# A nanobody against phage protein D

Target, phage protein D from Actinomycetes: MPWGKSDEEKQVEAAQRKLQAQQAEDQRAREAFLRTPVGQATEAKKRGDRFFEAQLDAAQLKGAASAFGSSDNTLRPHASAPDTLGQIEEIGWRLEHVSHAFIETGATTTNRMLGTGQGMVTRGLVTGFYLFRNAD

Starting nanobody: QVQLVESGGGLVQAGGSLRLSCAASGSISNFDIVGWYRQAPGKQRELVAAIYLFDVINYADSVKGRFTISRDNAKNTVYLQMNSLKPGDTAVYYCNLKRYEGDDRYSYWGQGTQVTVSS

Modelled complex:
């Protein structure tokens, strides 16, 4: 047990730990923001880049493997993509070009059929590549 | 959860100035974006000015050179200095703070303050 610390010293040490914990949380939040498309656009703006490109998922291919190789493919647009584009433009970027690609992320194999094969479902995302021009 | 209260709006003649304040109930230092928006009757809310990380600042074209956004983290307050006001600046002005946590974006709005610029 630590002996000799006054109540005032314990209170100062507790306040210092609280401040340090707050600073660490702020740094983690800053780092998390910089990993987002909006954060990346902010960094690109600060650098003075003439163009910025973001990769945003416009839809997600949702599927389930089946015994016959069919897929339960559905597109699930990410709810945040249109909002994210607007936020990037609010920084001072202007959307100039969009291209889309299917990015395969995996496959699910389900039933084994006797002597023939397996049902396979391709999982993936339809992703957009969004090119922005600096409005300055 | 943070609460935002705007103040400083009012009636002013064209060419006049106003300073808007947005007092937050908690720390603003860990928000990624602080900004001012406005909405005129029958129009969509539009960005006026925002401060991003690294002191990246953007202004709407219509207010550049006339308005200045600033913040005081010690007072948990965001400001908008509006100079050379025009009748077209008439709107309700809203303070907004945004914070990203992983995939989630949190957005907090004030109640707004009316600015009316008479000709």
């Amino acid at each position: 047990m630590p002996w000799g610390k006054s109540d005032e010293e314990k209170q100062v040490e507790a306040a210092q730990r609280k401040l340090q914990a707050q600073q660490a949380e702020d740094q983690r939040a800053r780092e998390a923001f910089l990993r987002t498309p909006v954060g990346q656009a902010t960094e690109a703006k600060k650098r003075g880049d003439r163009f910025f490109e973001a990769q945003l998922d416009a839809a997600q291919l949702k599927g389930a493997a089946s015994a016959f190789g069919s897929s339960d493919n559905t597109l699930r647009p990410h709810a945040s993509a249109p909002d994210t584009l607007g936020q990037i433009e609010e920084i001072g970027w202007r959307l100039e070009h969009v291209s889309h690609a299917f990015i395969e992320t995996g496959a699910t194999t389900t039933n084994r059929m006797l002597g023939t094969g397996q049902g396979m479902v391709t999982r993936g995302l339809v992703t957009g590549f969004y090119l922005f021009r600096n409005a300055d | 959860q943070v609460q935002l209260v705007e103040s400083g709006g009012g009636l002013v003649q064209a060419g006049g100035s106003l300073r808007l304040s947005c007092a937050a109930s908690g720390s603003i230092s860990n928000f990624d974006i602080v900004g001012w928006y406005r909405q005129a009757p029958g129009k969509q809310r539009e960005l006026v000015a925002a401060i991003y990380l690294f002191d990246v600042i953007n202004y709407a074209d219509s207010v550049k050179g006339r308005f200045t956004i600033s913040r005081d983290n010690a007072k948990n307050t965001v400001y908008l200095q509006m100079n050379s006001l025009k009748p077209g600046d008439t709107a309700v002005y809203y303070c907004n703070l945004k914070r990203y946590e992983g995939d989630d974006r949190y957005s907090y709005w004030g109640q707004g303050t009316q600015v009316t610029v008479s000709s």

The site was mostly helical. The binder's CDR2 lay against target R30, F33, L34 and the stretch from T42 to K46, and joined the framework around target E90 and I91. CDR1 and CDR3 both reached target F33. Numbering is sequential along each chain and follows no antibody scheme.

All structures and outcomes here were computed, and none was tested experimentally. Each mutant was compared with the parent sequence, meaning the best design up to that point.

## The CDR2 tip and its neighbours

N30G with L53Y greatly weakened predicted binding. Binder N30, in CDR1, had only grazed target Q22 and D26, while L53, in CDR2, had rested against target R30, F33 and L34. The mutant could not be placed reliably on the target. A more flexible CDR1 or a bulkier CDR2 might have been responsible.

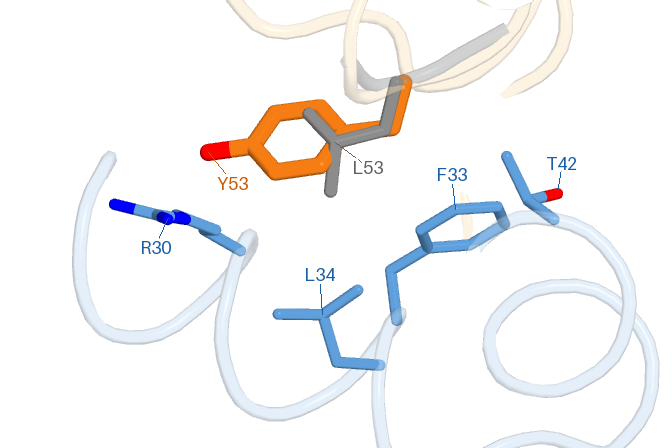
Binder L53Y is shown with the old side chain in gray, the new one in orange, and target R30, F33, L34 and T42 in blue. Dashes in these pictures mark polar contacts in a single prediction; the text follows the consensus of the predictions, so the two can differ.

When L53Y was introduced with F54S, the predicted result was impaired binding. Binder Y53 kept target R30 and F33 but lost L34. S54 retained the backbone hydrogen bond to target K46 and added a bond to E43, but gave up the ring's packing against L34, E43 and K46. Binder S29 also bonded to target D26. The new polar contacts apparently did not repay the lost hydrophobic cover.

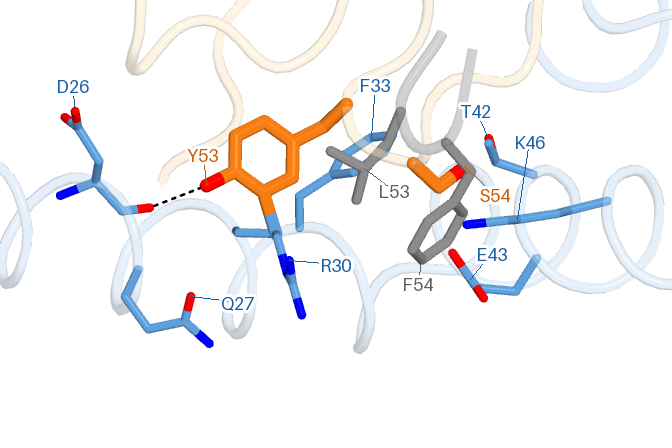
Binder L53Y and F54S are shown near target R30, F33, E43 and K46.

## CDR3 beside the target helix

In the L53V and Y100S mutant, predicted recognition of the target was far poorer than in the parent sequence. Binder Y100, in CDR3, had lain against target F33, T36 and V38, sharing F33 with binder L53. No dependable binding geometry emerged. Shrinking both side chains probably removed too much packing, though their separate effects were unknown.

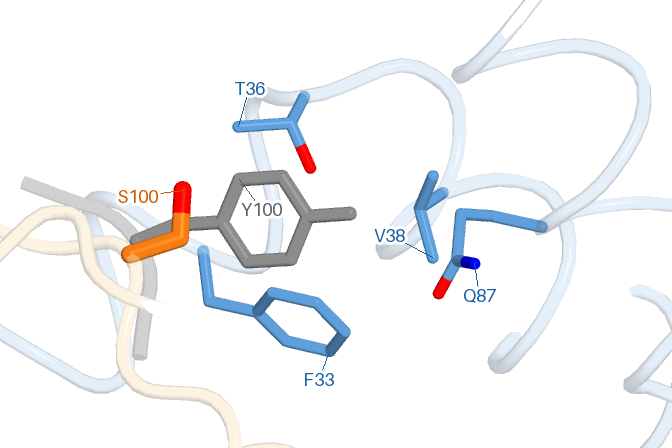
Binder Y100S is overlaid on the parent pose beside target F33, T36, V38 and Q87.

Y100F alone rendered the binder far less potent in the prediction. Phenylalanine kept the ring that had met target F33, T36 and V38, yet the binding arrangement became uncertain. This implicated the hydroxyl, although the starting contacts showed no hydrogen bond to explain its importance.

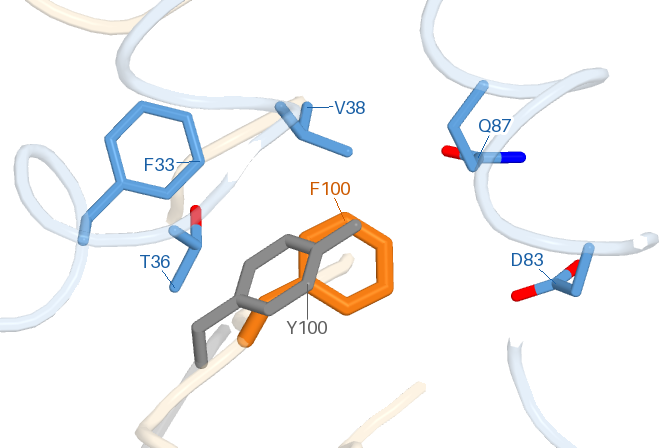
Binder Y100F is overlaid on the parent pose near target F33, T36, V38 and Q87.

## The CDR1 face and the CDR3 edge

D32L with R105I left predicted affinity higher, and this mutant became the parent sequence. Binder D32 had touched only target F33, whereas leucine also reached A29 and R30. An uncharged side chain plausibly suited the aromatic neighbour better. Nearby, binder S29 gained hydrogen bonds to target Q22 and D26, and binder I33 met target F33. R105I removed a salt bridge to target D83 and supplied no lasting contact in return. Neither substitution could be credited alone.

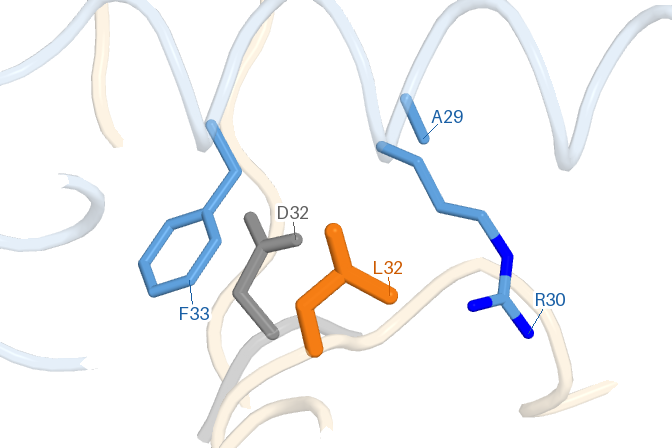
Binder D32L is shown with target A29, R30 and F33.

## Around target E90 and I91

The Y52F mutant was predicted to bind more tightly than the parent sequence and was carried forward. Binder Y52, in CDR2, had touched target I91 and hydrogen-bonded to the E90 backbone. F52 lost that bond and packed against both residues. Burying a hydroxyl means stripping away its water, and here the bond may not have covered that cost.

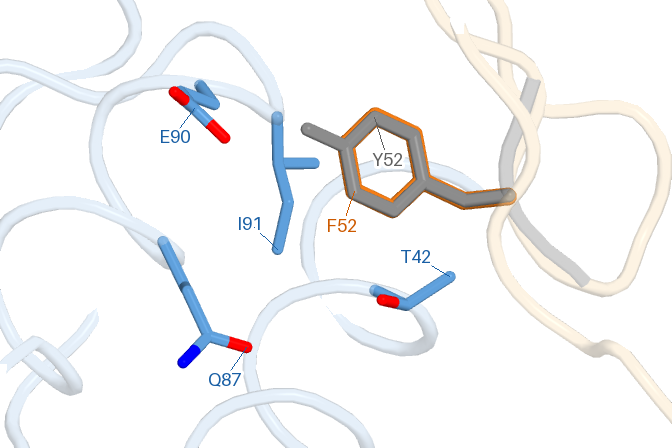
Binder Y52F is shown with target T42, Q87, E90 and I91.

L32F with F52I sharply weakened modelled binding. Binder F32 kept target R30 and F33 and added A29, which leucine no longer reached in this parent. I52 left target E90 and lay against F33, T42 and I91. Binder D55 gained a salt bridge to target K46, but binder F54 lost its backbone bond to K46 and its packing against L34 and E43. CDR2 seemed to have settled less favorably.

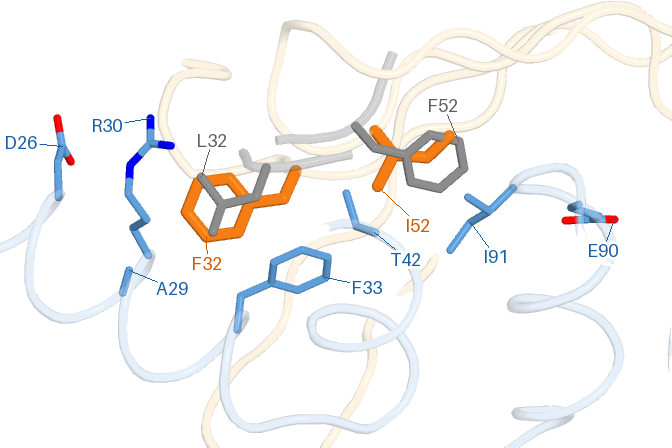
Binder L32F and F52I are shown with target A29, R30, F33, T42, E90 and I91.

With N58V and Y100V introduced together, the computed verdict was severe impairment. Binder N58 had contacted target E90 and I91 and bonded to the E90 backbone. In this parent, binder Y100 touched target F33 and T36 and hydrogen-bonded to Q87, suggesting a role for its hydroxyl. Valine side chains could make neither bond, and the model found no convincing placement.

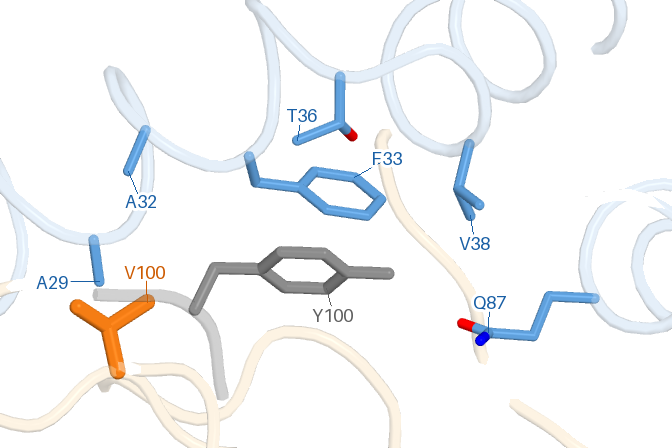
Binder Y100V is overlaid on the parent pose near target A32, F33, T36 and Q87.

In the single F52I mutant, predicted recognition was far poorer than in the parent sequence. Isoleucine again exchanged target E90 for F33 and T42 while keeping I91, and the binder shifted. Binder L53 and F54 both lost target L34, and F54 also lost E43, despite the same new salt bridge. F52I was therefore damaging without L32F, perhaps because a branched side chain could not seat CDR2 as a flat ring did.

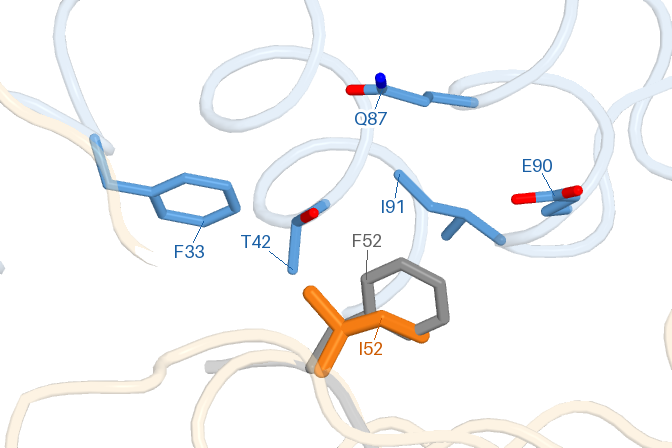
Binder F52I is shown with target F33, T42, E90 and I91.

F52K made the binder much less potent in the model. The ring's contacts with target E90 and I91 gave way to no trustworthy arrangement. Lysine might look like a partner for E90, but it probably put a charge where the surface around I91 called for nonpolar packing.

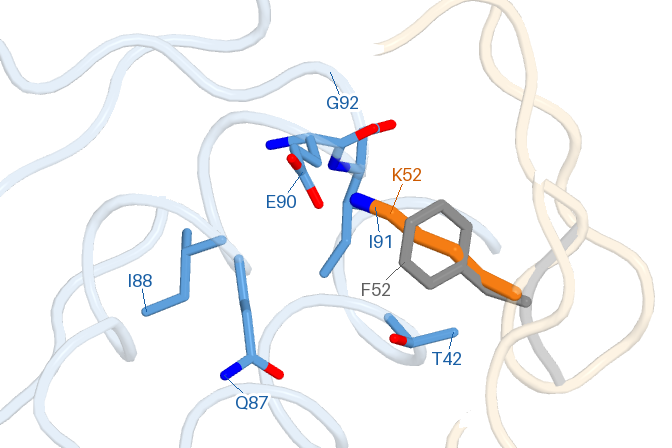
Binder F52K is overlaid on the parent pose near target T42, Q87, E90 and I91.

F52Y with K98M appeared to leave computed affinity far lower. Binder F52 had packed against target E90 and I91, while binder K98 only brushed target Q87. The mutant had no well-defined docking. Since the otherwise identical design with Y52 and K98 had docked, suspicion fell on K98M, although that lysine's faint contact did not explain so large a loss.

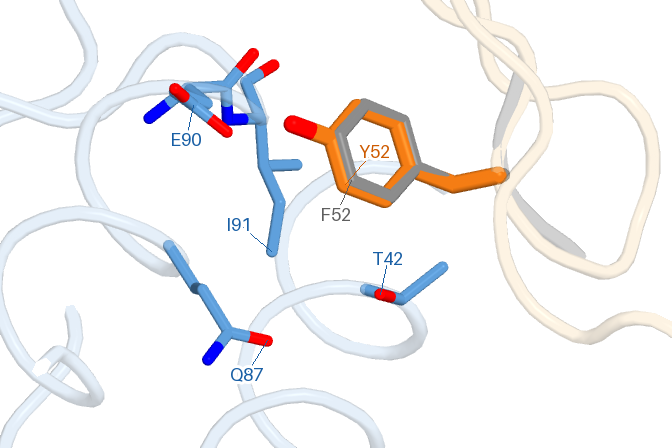
Binder F52Y is overlaid on the parent pose near target T42, Q87, E90 and I91.

## CDR1 and CDR3 along target Q22 to F33

The N30T and Y100E mutant was predicted to bind far less tightly than the parent sequence. Binder N30 had only skimmed target E25, D26 and A29, whereas Y100 had engaged target F33, T36 and Q87. No reliable complex resulted. Exchanging the ring for a carboxylate was the likelier cause, given the other losses at position 100, but N30T could have contributed.

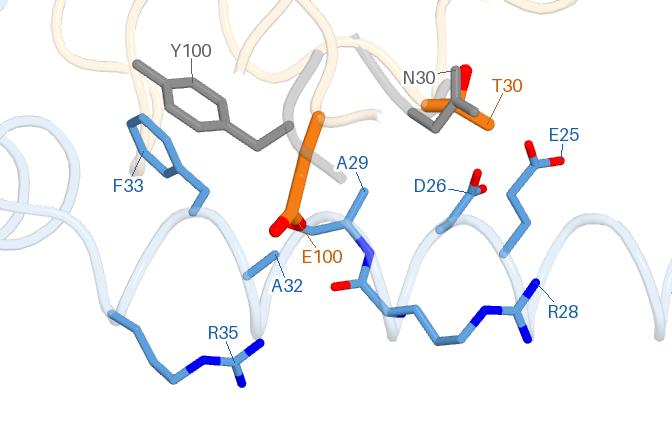
Binder Y100E and N30T are overlaid on the parent pose near target E25, D26, A29, A32 and F33.

L32Y with D103S had essentially no effect on predicted binding, so the parent sequence was retained. Binder Y32 kept target R30 and F33, added A29 and bonded to the R30 backbone. The hydrogen bond to target D26 passed from binder S29 to N30. Binder position 103 made no persistent contact in either form. The added contacts brought no evident net benefit.

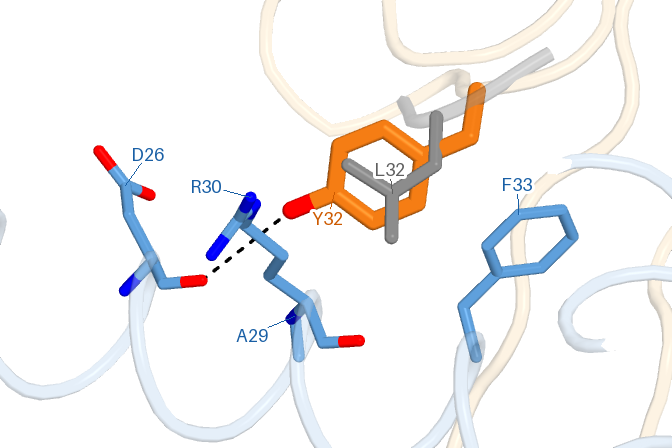
Binder L32Y is shown with target D26, A29, R30 and F33.

Introducing L32T with G102P brought a predicted improvement, and both were kept. Binder T32 touched target R30 and F33 just as leucine had. P102, like the glycine, scarcely reached target A32, but binder Y100 now packed against that alanine. Proline restricts the backbone and may have steadied CDR3, although its effect was not separated from the threonine's.

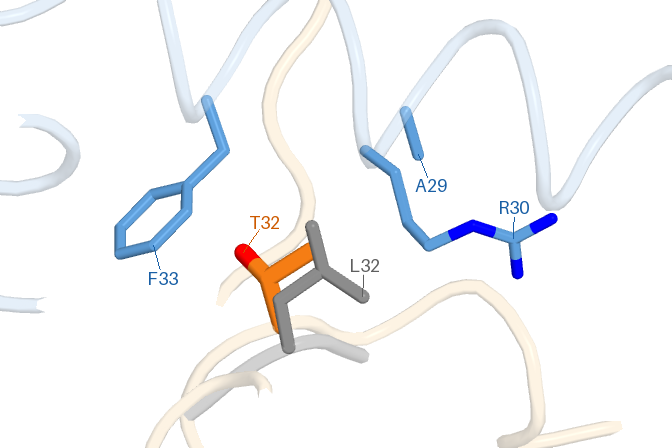
Binder L32T is shown with target A29, R30 and F33.

In the S29M and T32F mutant, modelled recognition was poorer than in the parent sequence. Binder M29 lost the serine's hydrogen bonds to target Q22 and D26 and found no stable partner. F32 added target A29, and binder N30 bonded to target D26, but binder Y100 lost target A32. The lost contacts may have outweighed the gains, and either substitution could have been responsible.

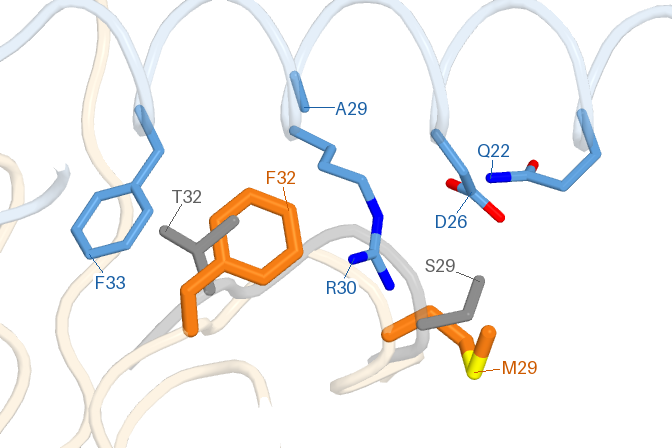
Binder T32F and S29M are shown with target Q22, D26, A29, R30 and F33.

## The whole interface

The best design came from the L32T and G102P mutant and differed from the start by D32T, Y52F, G102P and R105I. It was predicted to bind far better than the starting nanobody, with a confidently modelled interface.

Best sequence: QVQLVESGGGLVQAGGSLRLSCAASGSISNFTIVGWYRQAPGKQRELVAAIFLFDVINYADSVKGRFTISRDNAKNTVYLQMNSLKPGDTAVYYCNLKRYEPDDIYSYWGQGTQVTVSS

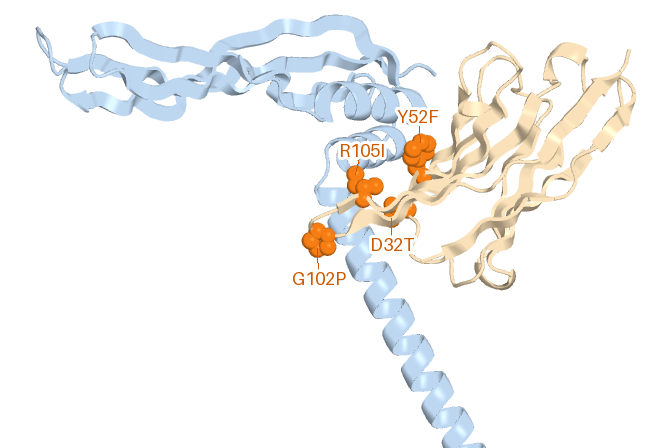
The whole complex is shown with the target in pale blue, the binder in pale orange and the side chains changed from the start as orange spheres.

The predictions favored a hydrophobic centre bordered by hydrogen bonds. Binder position 52 did best as phenylalanine against target E90 and I91, with binder L53 and F54 covering target L34. Position 100 favored tyrosine, its ring against target F33 and its hydroxyl available to Q87. Binder Y37, L47 and N58 surrounded target E90, and binder V56 met target T42, K45 and K46, though none was varied alone.

In CDR1, the best design offered serine at 29 to target Q22 and D26 and a small uncharged residue at 32, where mutants with aromatic rings gave no advantage. In CDR3 it kept K98 and carried proline at 102. The predictions argued against isoleucine or lysine at 52, against every tested replacement of Y100, and against trading the packing at the CDR2 tip for polar contacts.